# Redesigning a minibinder against an iron ABC transporter

The target was an iron ABC transporter protein from Alphaproteobacteria, possibly a single domain of it. Its binding site combined arginine-rich loops and strands with scattered acidic and hydrophobic residues.

Target sequence: MRRLLLLPLLTILLGAAPPPPAAPRRIVSLNLCADQYLLALADRGQIAALTNFARDPQMSAVAAAARSVPITRGGAEEVLALRPDLVIATPGRRRETMAQLRGRSIATLDLVPAESYAEIRAQVRMVAAAVGHPERGTALIARMDAALARIPRDAGHRATAAYYQRRGYLTGTGTLVDDLMHRVGLTNLAARLGKPALARVGLEEMARARPDYLIVETATDQVTDQGIELLHHPLLGTIPRLKLPEAWTVCGGPAYVLAADSLARQLRRRGR

Starting binder, 68 residues in three helices: MTLEELEDEFDKGVEKLKKSGKKEKVYSYERMMDLIEDSEDSDDFDDEDKRYIARMKLIMYRLFFADE

All structures and changes in binding came from computation, and none was measured.

## Round 1: Y52K

Binder Y52, on helix 3, rested against target R166. Lysine came out ahead in the prediction and gave the current lead. It still touched R166 and added a salt bridge to target D225, which probably outweighed the repulsion between neighboring positive charges.

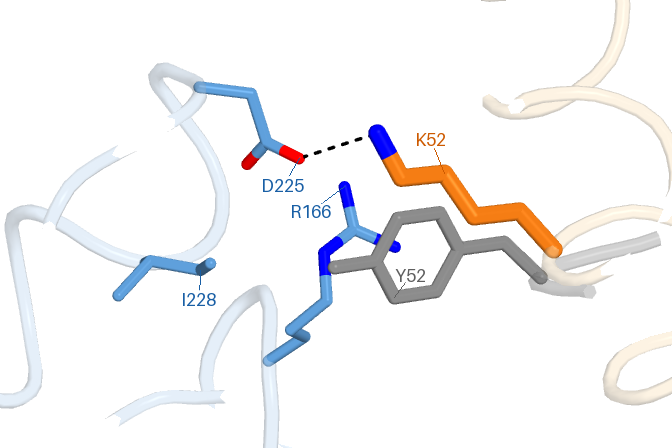
Y52K beside target R166 and D225, with the old side chain gray, the new one orange and target residues blue. Dashes in these pictures mark polar contacts in a single prediction; the discussion ignores those that don't recur across predictions.

## Round 2: A66I

Binder A66, late in helix 3, only grazed target A197. The replacement was predicted to stabilize the complex greatly and was kept. Isoleucine lay against target E115 and A197, suggesting that its branched side chain filled space that alanine left empty.

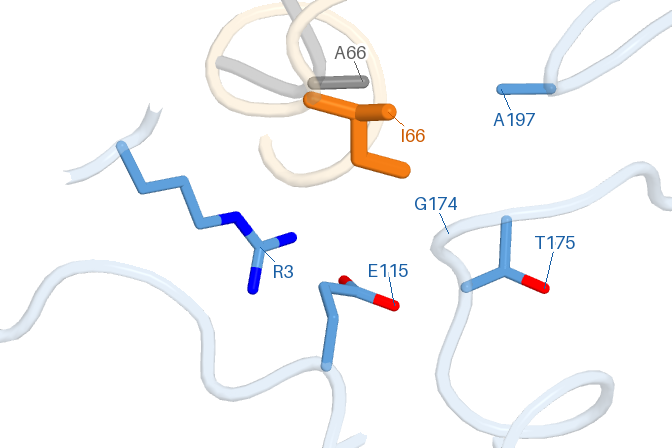
A66I near target E115, G174, T175 and A197.

## Round 3: R55K

On helix 3, binder R55 hydrogen-bonded to target Q165, paired with E217 and touched E246. The prediction was about level, so the current lead stayed. Lysine formed salt bridges with both glutamates, so either positive side chain apparently served.

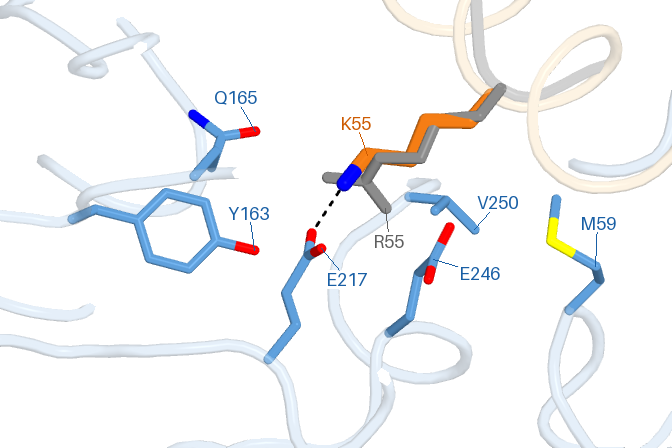
R55K among target Q165, E217 and E246.

## Round 4: K18N, R55K, I59M, R62E

Binder K18, on helix 1, touched target P196. On helix 3, R55 held target Q165 and E217, I59 skimmed target L198, and R62 paired with target E115 while contacting P113, T249 and V250.

This set came out ahead in the prediction and became the current lead. N18 hydrogen-bonded to the target's L198 backbone, K55 retained target Q165 and E217, and binder M59 settled against target Y169 and L198. E62 bonded to the target's L176 backbone despite the negative E115 nearby. Better packing and new backbone bonds may have paid for the lost salt bridge, but no single replacement could be credited.

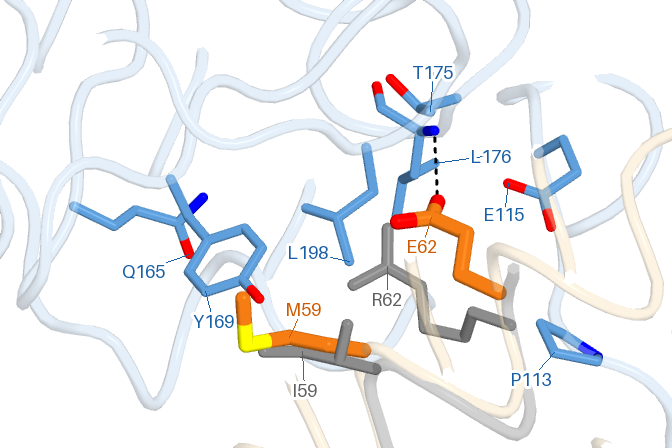
R62E and I59M near target E115, Y169, L176 and L198.

## Round 5: K57Q

Binder K57, on helix 3, lay against target R93, although both were positive. Glutamine was predicted to destabilize the complex and was dropped. It preserved that contact without the repulsion, so local chemistry did not explain the result. Binder E62's loss of its bond to target L176 may have contributed.

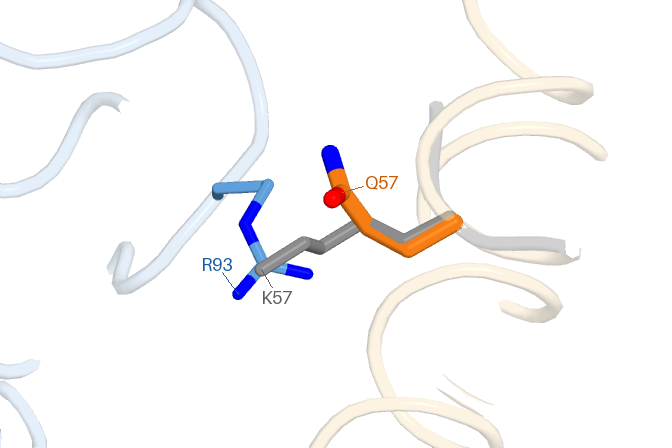
K57Q beside target R93.

## Round 6: F10A

The ring of binder F10, on helix 1, leaned on target Y169. Alanine fell behind in the prediction, and F10 stayed. A10 had no lasting target contact, and binder V14 lost target L198, suggesting that the ring supported a wider hydrophobic patch.

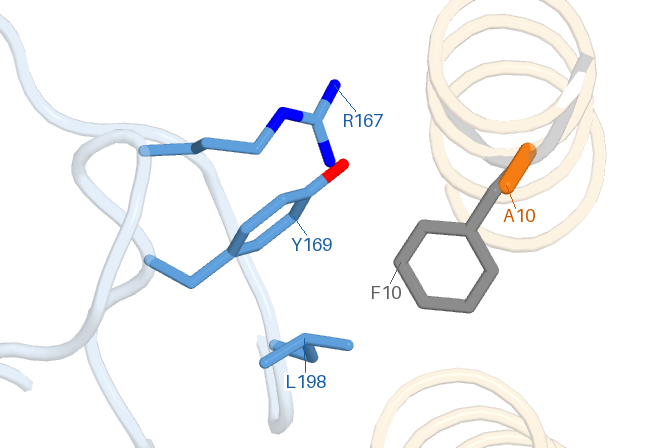
F10A near target R167, Y169 and L198.

## Round 7: F10V, E30A, D41E, I66K

Binder F10 touched target Y169, and binder I66 covered target G174, T175 and A197. On helix 2, E30 brushed target R95 and D41 paired with target R94.

The prediction put this variant far behind, and it was discarded. V10 and A30 made no stable contacts, E41 retained the salt bridge, and K66 contacted target E115, G174 and A197. Losing the ring and placing a charge in a packed spot were plausible causes, though inseparable here.

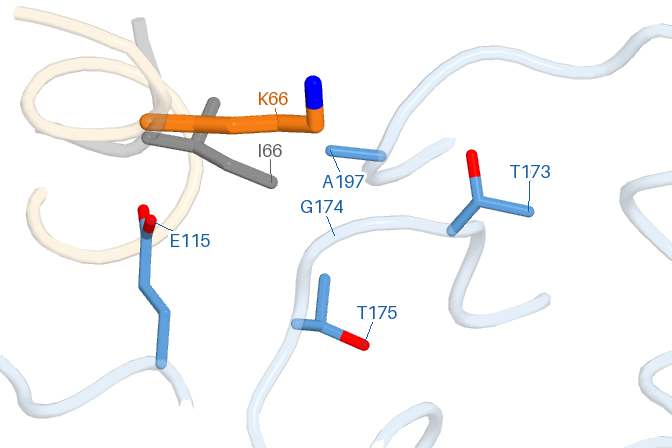
I66K near target E115, G174 and A197.

## Round 8: E7Q, D11V, M59Y, F65V

On helix 1, binder E7 formed salt bridges with target R166 and R167, and binder D11 with target R167 and R200. Binder M59 touched target Y169 and L198, while F65, also on helix 3, sat against target P91, V112 and P113.

These replacements were predicted to destabilize the complex severely and were rejected. No reliable binding geometry emerged. Stripping two acids from an arginine cluster while reshaping two hydrophobic contacts probably removed too much support.

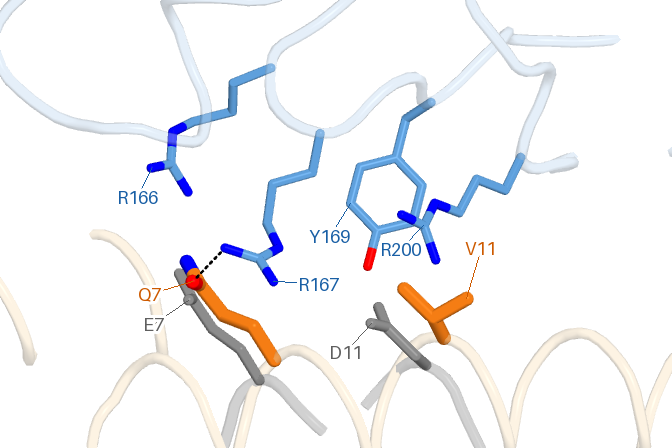
D11V and E7Q with target R166, R167, Y169 and R200.

## Round 9: E37L, K55E, E62I, E68H

Binder E37, on helix 2, bonded to the target's R94 backbone, K55 paired with target E217, and E62 bonded to target L176. The binder's terminal E68 had no steady partner.

The variant came out far behind in the prediction and was set aside. It could not be placed with confidence. Reversing the charge opposite target E217 was one suspect, since it would turn attraction into repulsion.

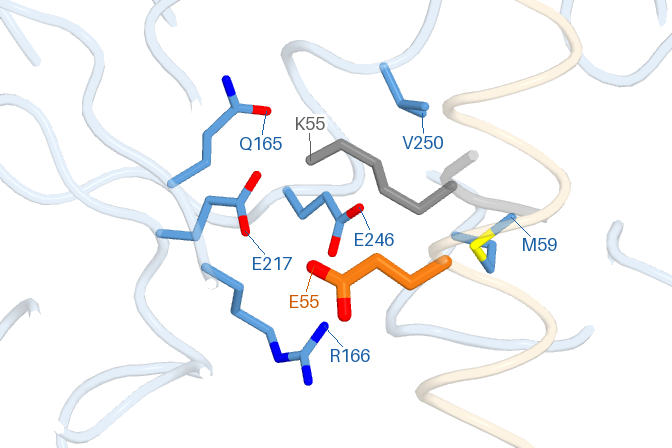
K55E with target Q165, E217 and E246.

## Round 10: D34N, E40K, K57R, Y61W

On helix 2, binder D34 and E40 paired with target R95 and R93, respectively. On helix 3, K57 touched target R93, and Y61 touched target T90 and hydrogen-bonded to R93.

A large destabilization was predicted, so the current lead stood. Both salt bridges vanished, K40 sat near the positive target R94, and R57 only grazed target R93. W61 met target T90, P91 and P113 without tyrosine's hydrogen bond. Poorer charge matching likely contributed.

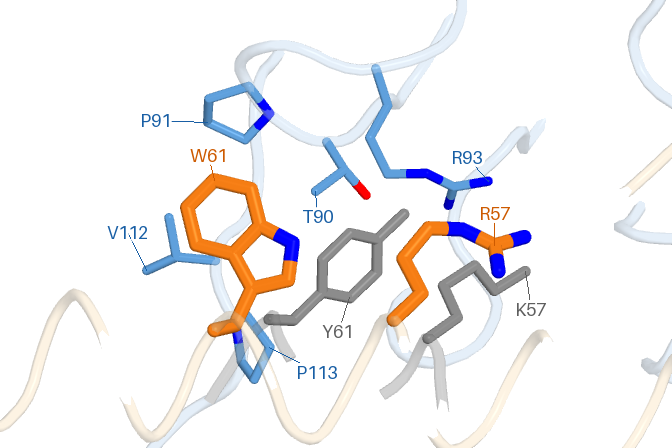
Y61W and K57R near target T90, P91, R93 and P113.

## Round 11: D34Q

Binder D34 formed a salt bridge with target R95. Glutamine left predicted binding essentially unchanged and was not adopted. Q34 merely brushed target R93, but binder E30 picked up target R95, perhaps compensating.

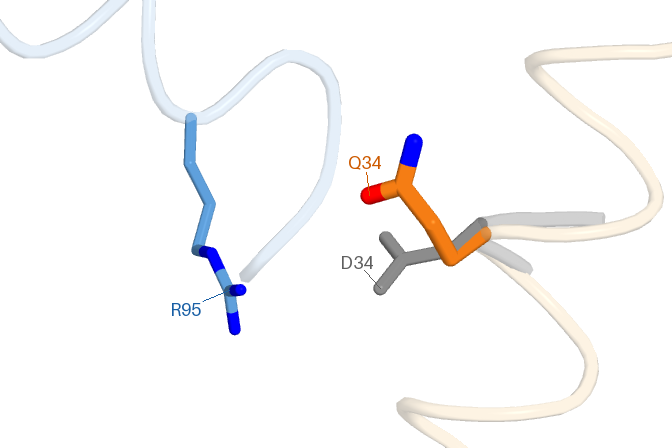
D34Q beside target R95.

## Round 12: D41Y, K52A, A54G, E62Q

Binder D41 and K52 paired with target R94 and D225, respectively. A54, on helix 3, touched target F53, and E62 bonded to target L176.

The combination trailed in the prediction and was dropped. The binder shifted, with Y41 reaching target N52 and R73, and Q62 bonding to target Q165 and T171. Binder A52 and G54 made little contact. The new bonds apparently could not offset the lost salt bridges and packing, and glycine may also have loosened the helix.

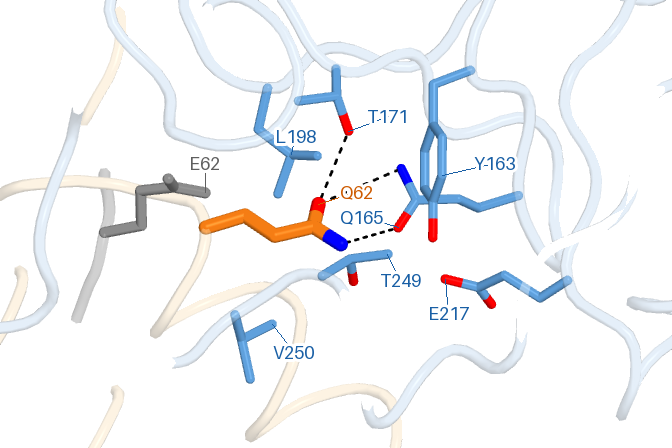
E62Q near target Q165 and T171.

## Round 13: E62L

Binder E62 touched target E115 and T175 and bonded to the L176 backbone. Leucine roughly tied in the prediction, so glutamate remained. L62 kept only target T175. Relief of charge repulsion may have balanced the missing hydrogen bond.

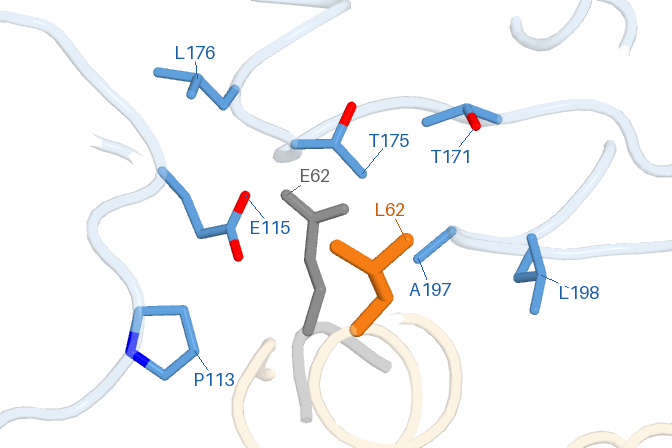
E62L near target E115, T175 and L176.

## Round 14: F10D, Y29L, E37L, E48K

Binder F10 rested on target Y169. On helix 2, Y29 and E37 bonded to the target backbone at P91 and R94, respectively, while E48 on helix 3 scarcely reached target Q58.

Predicted to destabilize the complex heavily, this set was discarded. The binder's placement was uncertain, but removing an aromatic contact and two hydrogen-bonding groups offered a plausible explanation.

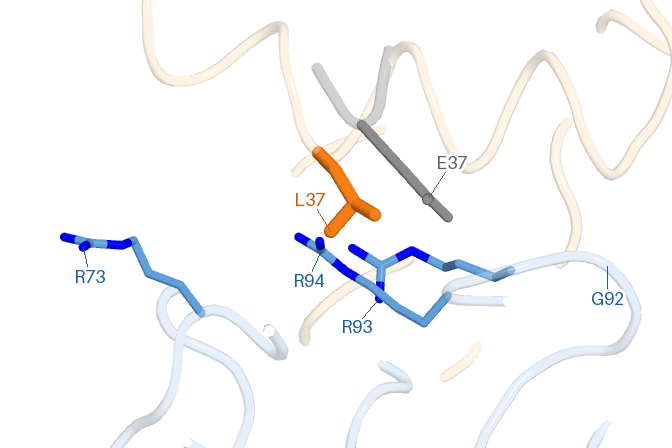
E37L, laid onto the earlier design's pose, near target R93 and R94.

## Round 15: Y29L, D34F, E37Q, E62H

Binder Y29, E37 and E62 bonded to the target backbone at P91, R94 and L176, respectively, and binder D34 paired with target R95.

This variant came out behind in the prediction and was not kept. L29 and F34 had no lasting partners, whereas Q37 retained its backbone bond and H62 bonded to target E115. Binder I66 lost target G174 and A197. The combined losses probably outweighed the gains.

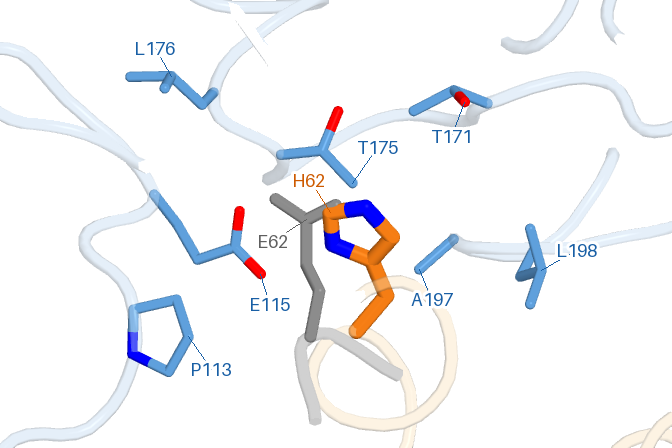
E62H near target E115, T175 and L176.

## The best design and what the predictions favored

The round 4 design was best overall, far ahead of the start in the prediction and with a confidently modelled interface. It carried K18N, Y52K, R55K, I59M, R62E and A66I.

Final sequence: MTLEELEDEFDKGVEKLNKSGKKEKVYSYERMMDLIEDSEDSDDFDDEDKRKIAKMKLMMYELFFIDE

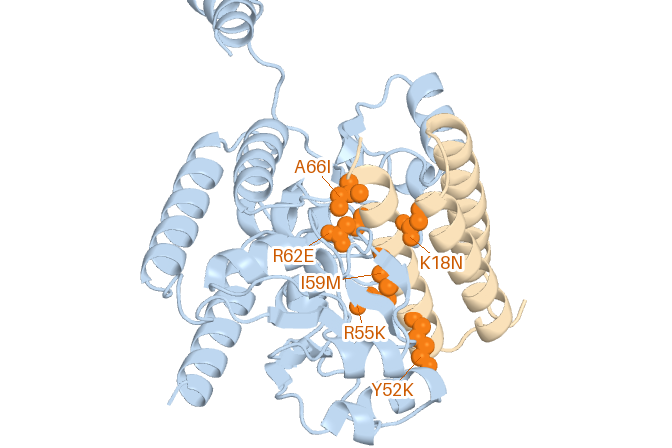
The final complex, with the target pale blue, the binder pale orange and side chains that differ from the start as orange spheres.

Single replacements gave the clearest lessons. The predictions favored isoleucine at binder position 66 against target A197, an aromatic ring at 10 against target Y169, lysine at 52 near target D225, and lysine over glutamine at 57. Position 55 accepted either lysine or arginine opposite target E217, while 34 tolerated glutamine and 62 tolerated leucine.

Grouped replacements supported the rest less directly. The predictions favored acids at binder positions 7, 11, 40 and 41 facing the target's arginines, hydrophobic packing at 59 and 65, and hydrogen-bonding side chains at 18, 29, 37 and 61. They disfavored shrinking binder F10, as well as combinations that stripped several acids, reversed the charge at 40 or 55, or put a charge at 66.